Target, the polymerase nucleotidyl transferase domain-containing protein of Candidatus Acetothermia bacterium: MGTSLAERREQCAAALERALELAISRLAELPEVEKLVVFGSYQRGSRDLFTDLDLLVVIRSTEGFLERMQRLYGLLAGTGVDLDLFAYTPEEIEENMSRPFFRRILAEGEVIHEKRG

Starting design, a 67-residue minibinder: SRDEFFLTPIALAQEAFKLTLAAGGLSPEDNKELVRRLDQANREADGDPEKLERSIRAIIEEFAARA

Folding the sequences together gives this model.
């Protein structure tokens, strides 16, 4: 394992961190965004070229699922890193809380932004 | 509305919307059309995950050529 691999991991980690900070700053400006949770490989500490940023966005909305996703991705233009957004309303989270996917995110994900309620 | 809320094909929808992350991205009109096309593909697949995947990938290829 050479120093060039270590340099690449550091560069990936910095890029992922900047992308996450940018996503938080842009999404937290929306009053309808109630919570942001990072999960998956980034939350578990992975910082290589294959690391995805998985971000749960809990958002009050009457838009359809695809329309919310398009709008949120539009706000994140120019981040330079792949982001996997999962945009659900509080009601949708509650309706699906028994599913293993949602239970794992809510139990093990890191809350990085939350509206004071 | 429950058909609009699906977990399994979400990765494919995410892949499509990532076209907006690159510099330049898609025009506002193309972004709206992308949403319509993905929604139509989801309805037409009628719960068939392989059909949905083929449809969404074809849509992604079409819109990537526009970016």
């Amino acid at each position: 394992m050479g120093t060039s691999l270590a340099e690449r991991r550091e560069q990936c980690a910095a890029a992922l961190e900047r992308a996450l900070e940018l996503a938080i700053s842009r999404l937290a400006e929306l009053p309808e965004v109630e919570k942001l949770v990072v999960f998956g490989s980034y939350q578990r500490g992975s910082r290589d070229l294959f690391t995805d940023l998985d971000l749960l966005v809990v958002i009050r909305s009457t838009e359809g699922f695809l329309e919310r996703m398009q709008r949120l991705y539009g706000l994140l233009a120019g981040t330079g890193v792949d982001l996997d957004l999962f945009a659900y309303t509080p009601e949708e989270i509650e309706e699906n809380m028994s599913r293993p996917f949602f239970r794992r995110i809510l139990a093990e994900g890191e809350v990085i932004h939350e509206k004071r309620g | 509305s429950r058909d609009e809320f699906f977990l399994t094909p979400i990765a494919l929808a995410q892949e499509a919307f990532k076209l907006t992350l690159a510099a330049g991205g898609l025009s506002p009109e193309d972004n709206k059309e992308l949403v319509r096309r993905l929604d139509q593909a989801n309805r037409e697949a009628d719960g068939d995950p392989e059909k949905l995947e083929r449809s969404i990938r074809a849509i992604i290829e079409e819109f990537a050529a526009r970016a």

The site on the target combines a helical face (F65, L66, E67, M69, Q70, Y73), a strand (D84, L85, F86) and a nearby patch around F101. The binder's first helix lies across all three, and its second helix meets E67 and Q70. Below, residues numbered 64 or higher are the target's, and the rest are the binder's.

All structures and binding effects here are computed, not measured. Each round tests a set of swaps against the incumbent, the best design so far.

## Round 1

The swaps are Q to P at position 14, K to S at 18 and L to V at 38. Q14 lies against Y73, D84 and F86 and hydrogen-bonds to the L85 backbone. K18 rests on Y73 and pairs with D84, while L38 grazes L66.

Versus the incumbent, this variant is probably the weaker binder, and it has no reliable pose. Proline may disrupt the helix, and serine cannot form a salt bridge.

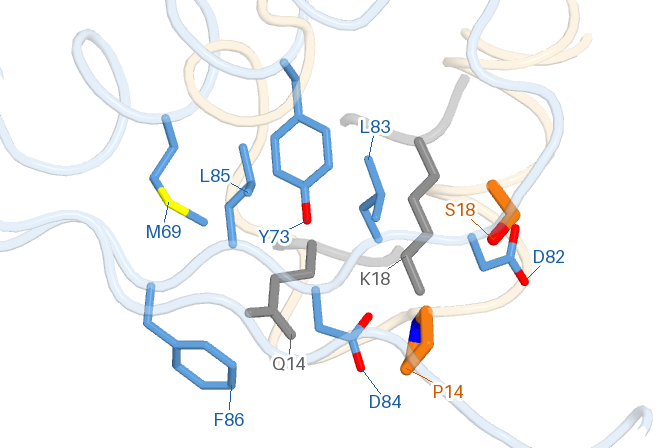
Q to P at 14 and K to S at 18, overlaid on the earlier pose near target Y73, D84 and L85, with old side chains gray, new ones orange and target residues blue. Each close-up shows one of several predicted models, with close polar atoms joined by dashes; the discussion ignores those that don't recur across predictions.

## Round 2

Next come A to T at position 13, N to M at 31 and L to I at 38. A13 and L38 brush L66, and N31 sits against Q70.

Per the model, these swaps probably impair recognition of the target. The complex is too uncertain to read. Methionine lacks an amide to match Q70, and the two β-branched replacements may suit their helices less well.

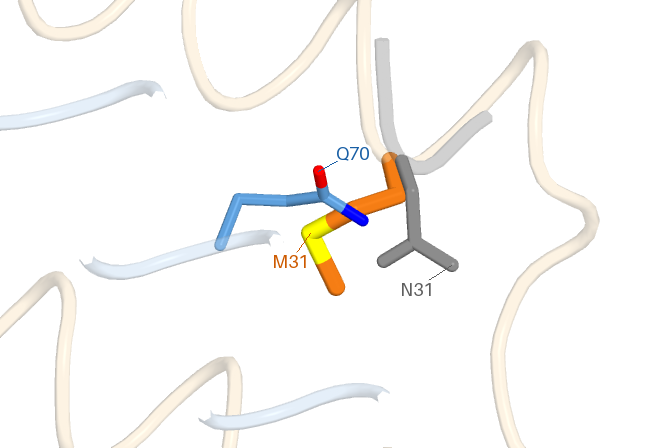
N to M at 31 beside target Q70, overlaid on the earlier pose.

## Round 3

This round tries E to F at position 4, L to Y at 7 and L to G at 38. E4 has no lasting contact, L7 leans on F101, and L38 skims L66.

Following these swaps, the binder is predicted to bind more weakly, with no dependable placement. Tyrosine may crowd F101, or glycine may loosen the second helix.

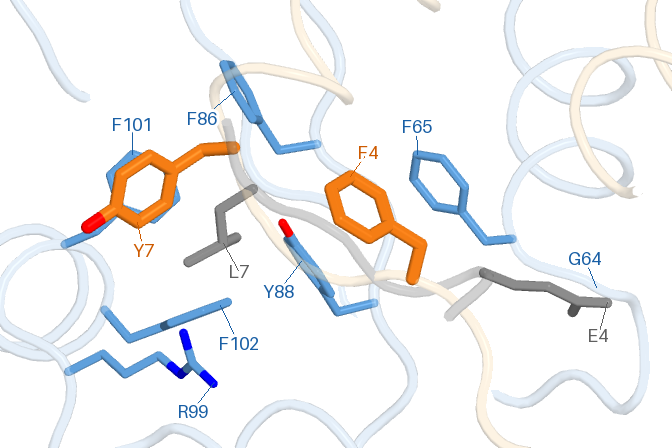
L to Y at 7 and E to F at 4, with target F65, R99, F101 and F102.

## Round 4

The swaps are I to V at position 10, L to K at 19, V to I at 35 and D to E at 39. I10 lies on F65 and F86, and L19 makes no regular contact. V35 meets E67 and Q70, and D39 just reaches L66.

The variant's affinity is estimated to be far higher than the incumbent's, and it becomes the new incumbent with all four swaps.

The pose shifts. V10 keeps both phenylalanine contacts, and K19 stays off the target. I35 and E39, each one carbon larger than before, now pack against L66, although E39 sits near the like-charged E67. Fuller coverage of this hydrophobic leucine may explain the gain, but no swap is tested alone.

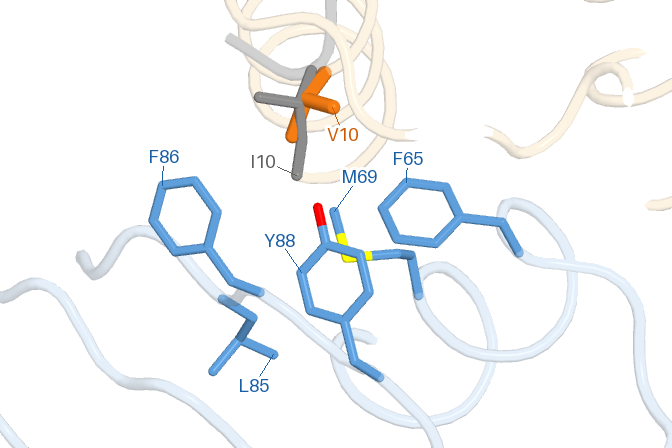
I to V at 10, with target F65, M69 and F86.

## Round 5

Here the swaps are E to P at position 4, F to Y at 17 and L to Y at 21. E4 remains clear of the target. F17 nestles among L66, M69, Q70 and Y73, and L21 touches Y73.

With these swaps, the modelled binder holds the target much less firmly and finds no convincing pose. A hydroxyl at 17 may be costly to bury among mostly nonpolar neighbours.

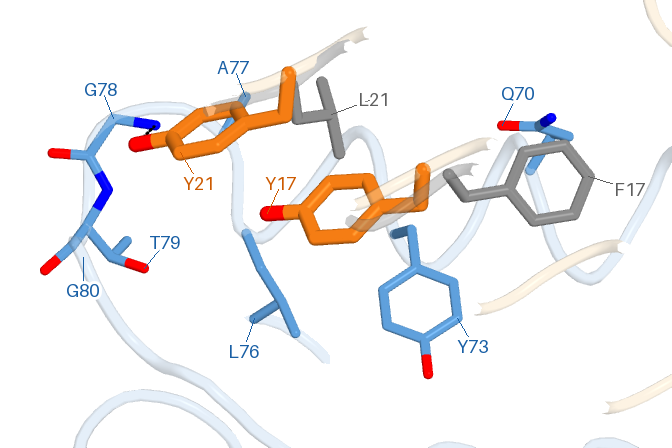
F to Y at 17 and L to Y at 21, near target Q70, Y73 and L76.

## Round 6

This variant carries E to H at position 4, K to V at 18 and I to F at 35. E4 has no stable partner, while K18 lies on Y73 and now bridges both D82 and D84. I35 contacts L66, E67 and Q70.

Binding probably deteriorates sharply, and the pose is unresolved. Valine cannot pair with the aspartates, and a rigid ring may not fit the space I35 fills.

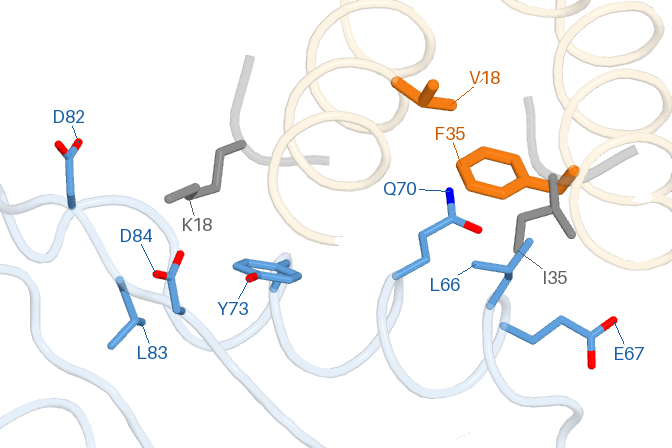
I to F at 35 and K to V at 18, with target L66, Q70, D82 and D84.

## Round 7

The swaps are D to S at position 3, L to A at 34 and I to V at 35. D3 lies against G64 and F65, hydrogen-bonding to the F65 backbone. L34 grazes Q70, and I35 covers L66, E67 and Q70.

Versus the incumbent, this is probably a much weaker binder, with no trustworthy pose. All three side chains shrink, and valine at 35 may again fall short of L66.

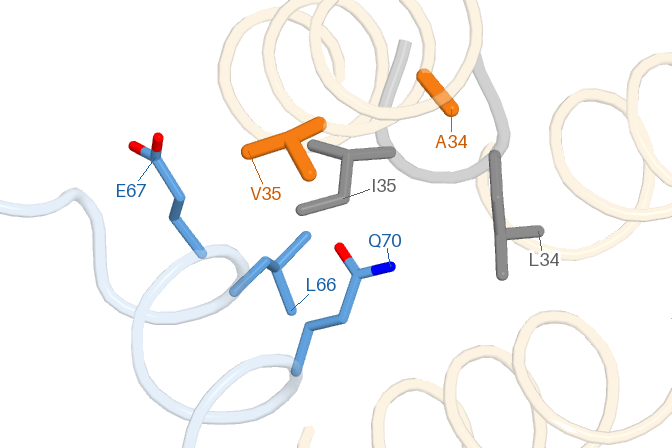
I to V at 35 and L to A at 34, facing target L66, E67 and Q70.

## Round 8

Next are D to E at position 3, A to V at 13, I to N at 35 and D to G at 46. D3 holds G64 and F65, A13 brushes L66, and I35 spans L66, E67 and Q70. D46, in a loop, has no consistent contact.

Per the model, recognition of the target is probably badly impaired. V13 gains packing on L66 and M69, but E3 and G46 have no lasting partners. N35 trades its packing for a hydrogen bond to Q70. Elsewhere, Q14 leaves M69 and F86, and F17 leaves L66. The new contacts apparently cannot repay the lost packing.

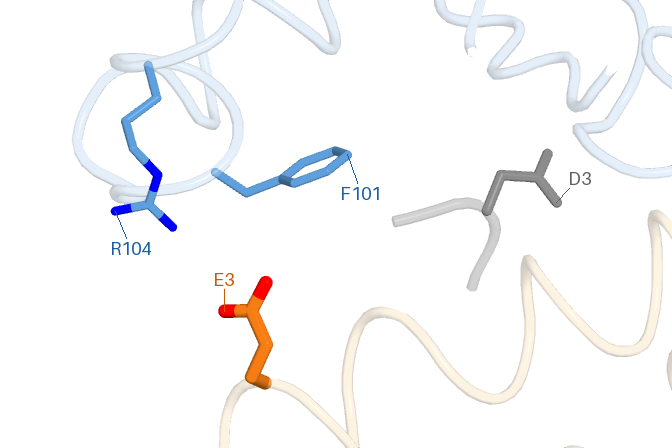
D to E at 3 near target F101 and R104, with the old binder overlaid on the new pose.

## Round 9

The swaps are L to I at position 7, K to L at 18, N to L at 31 and E to D at 39. L7 meets F101, and K18 engages Y73, D82 and D84. N31 hydrogen-bonds to Q70, and E39 rests on L66.

Following these swaps, predicted binding is far weaker, and no clear pose emerges. Neither new leucine can reproduce the polar side-chain bonds it replaces, a likely cost.

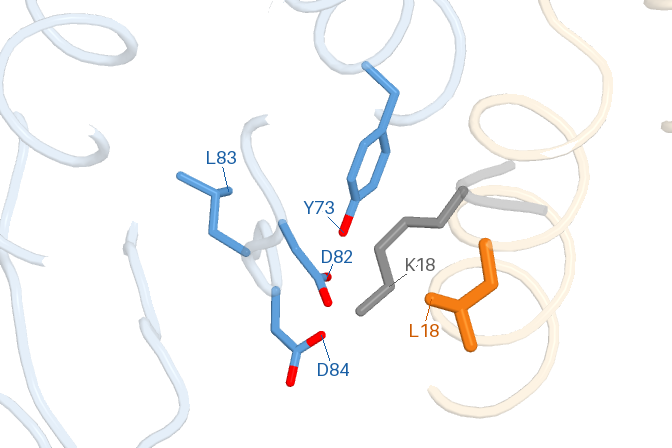
K to L at 18, overlaid on the earlier pose beside target Y73, D82 and D84.

## Round 10

This round tries F to K at position 5, K to R at 18 and E to W at 39. F5 lies on Y88 and F102, K18 bridges D82 and D84, and E39 touches L66 near E67.

Affinity is estimated to be far below the incumbent's, and the binder's placement is uncertain. Arginine keeps the charge at 18, so its shape, the lost ring at 5 or the bulk at 39 could be responsible.

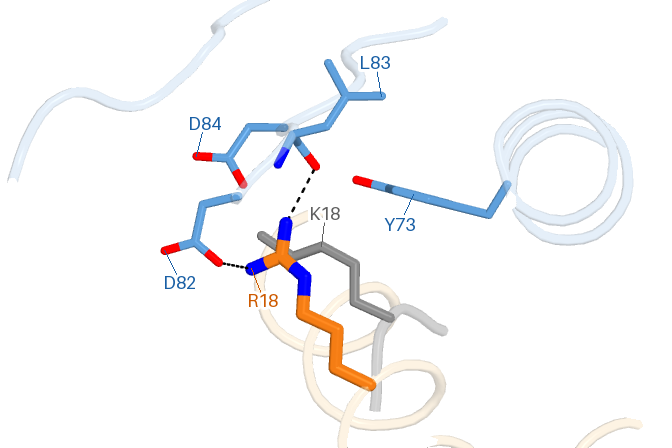
K to R at 18, with target Y73, D82 and D84.

## Round 11

The swaps are A to V at position 13, F to G at 17 and L to K at 38. A13 and L38 lightly touch L66, while F17 sits among L66, M69, Q70 and Y73.

With these swaps, the binder is expected to hold the target far less firmly, and it lacks a credible pose. Glycine probably leaves a cavity in the middle of the interface.

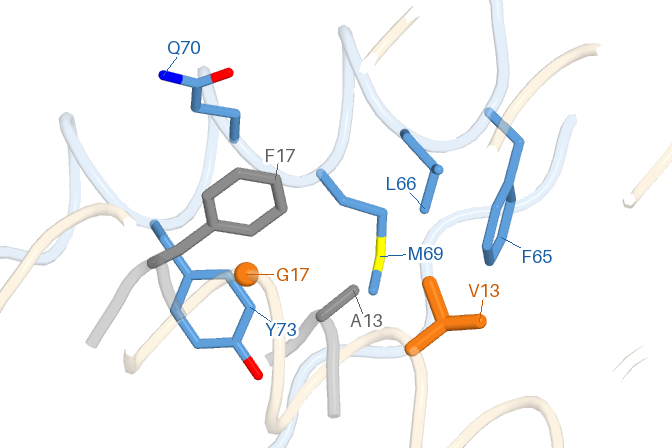
F to G at 17 and A to V at 13, opposite target L66, M69, Q70 and Y73.

## Round 12

This variant has K to R at position 18, L to G at 21, N to D at 31 and E to R at 39. K18 and L21 share Y73, and K18 also pairs with D82 and D84. N31 bonds to Q70, and E39 lies on L66 beside E67.

Binding probably deteriorates greatly, leaving no pose to interpret. Glycine may uncover Y73, and aspartate lacks asparagine's side-chain hydrogen-bond donor. Any attraction between R39 and E67 is not enough to compensate.

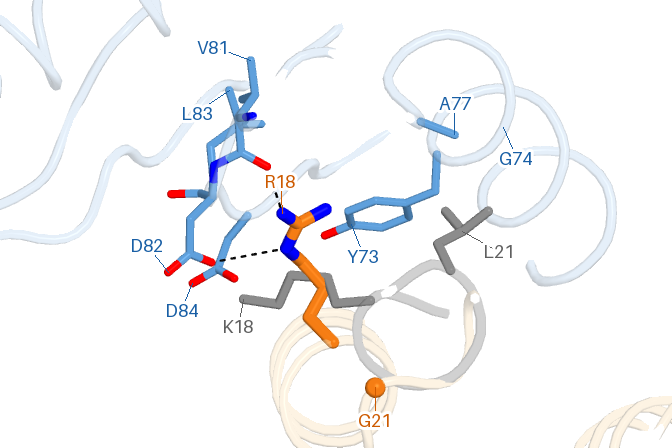
K to R at 18 and L to G at 21, near target Y73, A77, D82 and D84.

## Round 13

The swaps are F to W at position 17, I to M at 35 and E to K at 39. All three old residues touch L66. F17 also reaches M69, Q70 and Y73, and I35 reaches E67 and Q70.

Versus the incumbent, this variant is probably far weaker, and it does not dock reliably. Tryptophan may overfill the space at 17. Again, a positive charge near E67 fails to rescue the set.

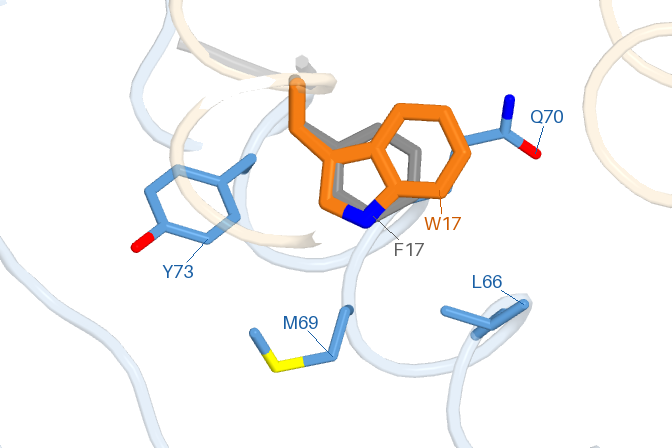
F to W at 17, among target L66, M69, Q70 and Y73.

## Round 14

Next come V to F at position 10, K to R at 18, N to E at 31 and I to V at 35. V10 lies on F65 and F86, and K18 pairs with D82 and D84. N31 and I35 both meet Q70.

Per the model, recognition probably suffers heavily, and the pose is undetermined. A third phenylalanine may crowd F65 and F86, though the other swaps also disturb interface residues.

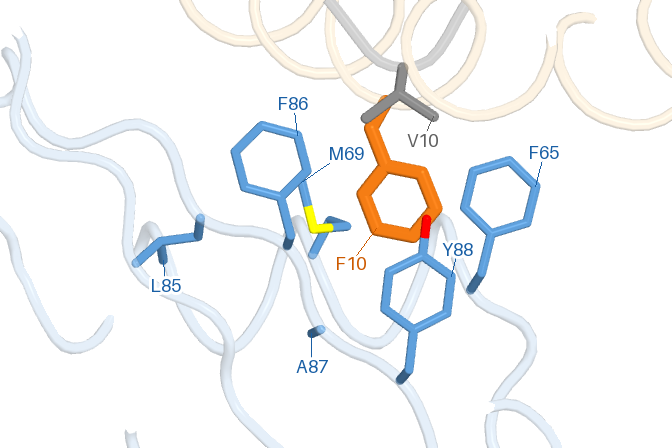
V to F at 10, with target F65, M69, F86 and Y88.

## Round 15

The swaps are F to M at position 6, P to F at 9 and A to K at 23. None of the old residues touches the target consistently.

Following these swaps, the binder is predicted to bind more strongly. It takes over as incumbent, carrying all three.

F9 packs against L66, M6 grazes Y88 and F102, and K23 stays clear. D3 gains a salt bridge to R99, while Q14 loses touch with M69 and F86. Extra cover for L66 and removal of a helical proline are plausible reasons, though neither is isolated.

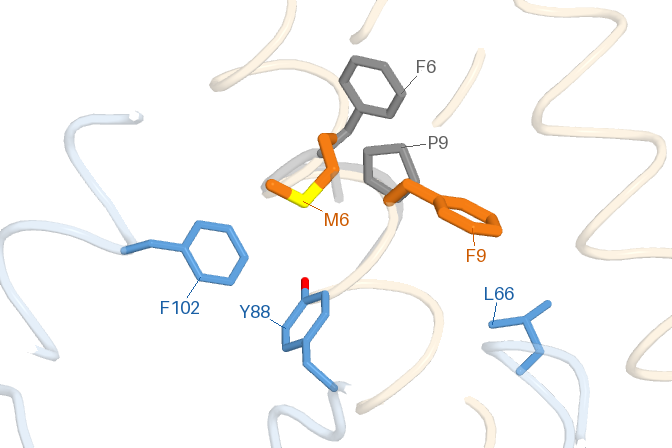
F to M at 6 and P to F at 9, with target L66, Y88 and F102.

## Round 16

This round tries L to G at position 7, A to L at 13 and Q to R at 14. L7 rests on F101, and A13 skims L66 and M69. Q14 contacts Y73 and D84 and bonds to the L85 backbone.

The variant's affinity is estimated to be far lower than the incumbent's. G7 loses F101, while L13 packs on L66. R14 meets Y73 and L83 and forms a salt bridge to D84, but gives up the L85 bond. D3 picks up F101, V10 moves from F65 to D84, F17 loses L66, and K18 loses Y73. The larger side chains may push the helix out of its seat.

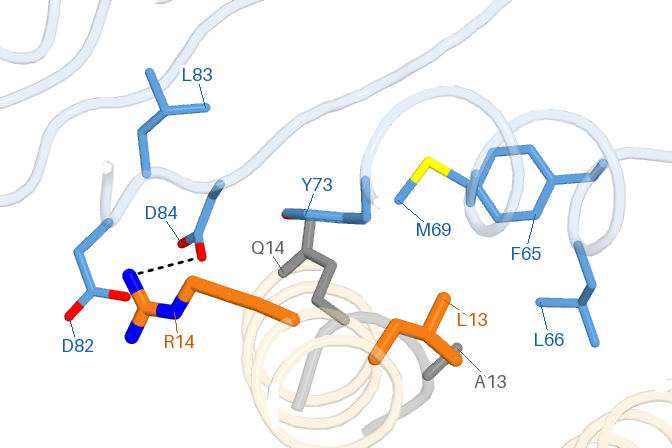
Q to R at 14 and A to L at 13, with target L66, Y73, L83 and D84.

## Round 17

The swaps are D to W at position 3, N to Q at 31, I to M at 35 and L to Y at 38. D3 pairs with R99, and N31 hydrogen-bonds to Q70. I35 covers L66, E67 and Q70, and L38 now packs on L66.

With these swaps, the modelled binder holds the target much less firmly. W3 lies against R99, F101 and F102 without the salt bridge, and Q31 only brushes Q70. M35 and Y38 keep their predecessors' partners, and F9 adds F65. The lost polar bonds may outweigh the added packing.

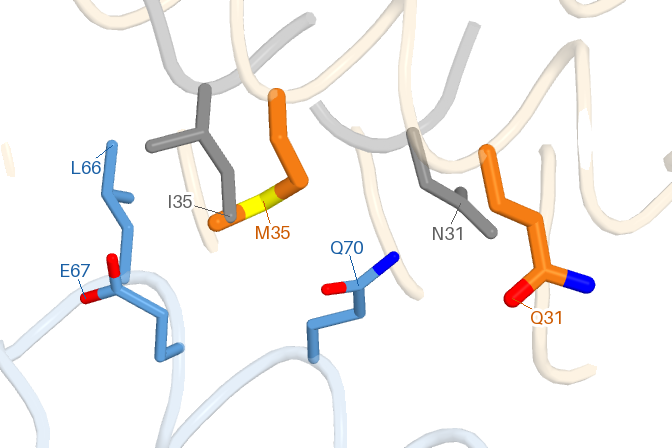
I to M at 35 and N to Q at 31, facing target L66, E67 and Q70.

## The resulting design

The best design comes from round 15 and includes the swaps of round 4: SRDEFMLTFVALAQEAFKKTLAKGGLSPEDNKELIRRLEQANREADGDPEKLERSIRAIIEEFAARA

It is predicted to bind far better than the starting design, with a confidently modelled interface.

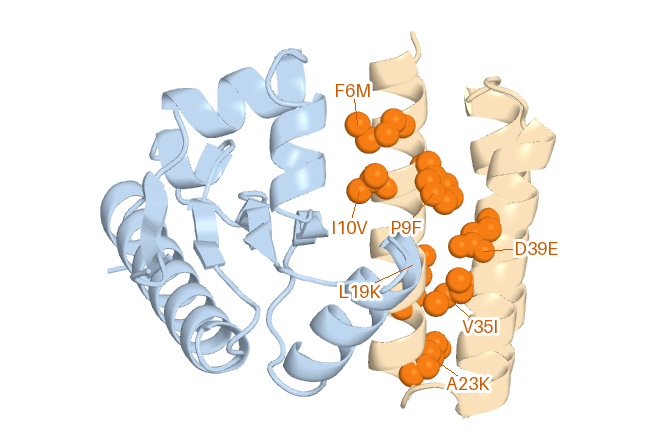
The final complex, with the target pale blue, the binder pale orange and side chains that differ from the start as orange spheres.

## What the target wants

The predictions favor close-fitting hydrophobic cover of the target's helical face. Binder F17 sits at the centre, and F9, I35, L38 and E39 join it around L66. L21 covers Y73, a compact V10 meets F65 and F86, and L7 reaches F101.

Around that core, they favor polar side chains of the right length: Q14 for the L85 backbone, K18 for D82 and D84, N31 for Q70 and D3 for R99.

They disfavor sets that enlarge A13, resize F17, replace I35, put glycine at a packing position or alter those polar residues, even conservatively. Reversing the charge at 39 brings no evident benefit. Because the swaps always come in groups, these preferences for individual positions remain inferences.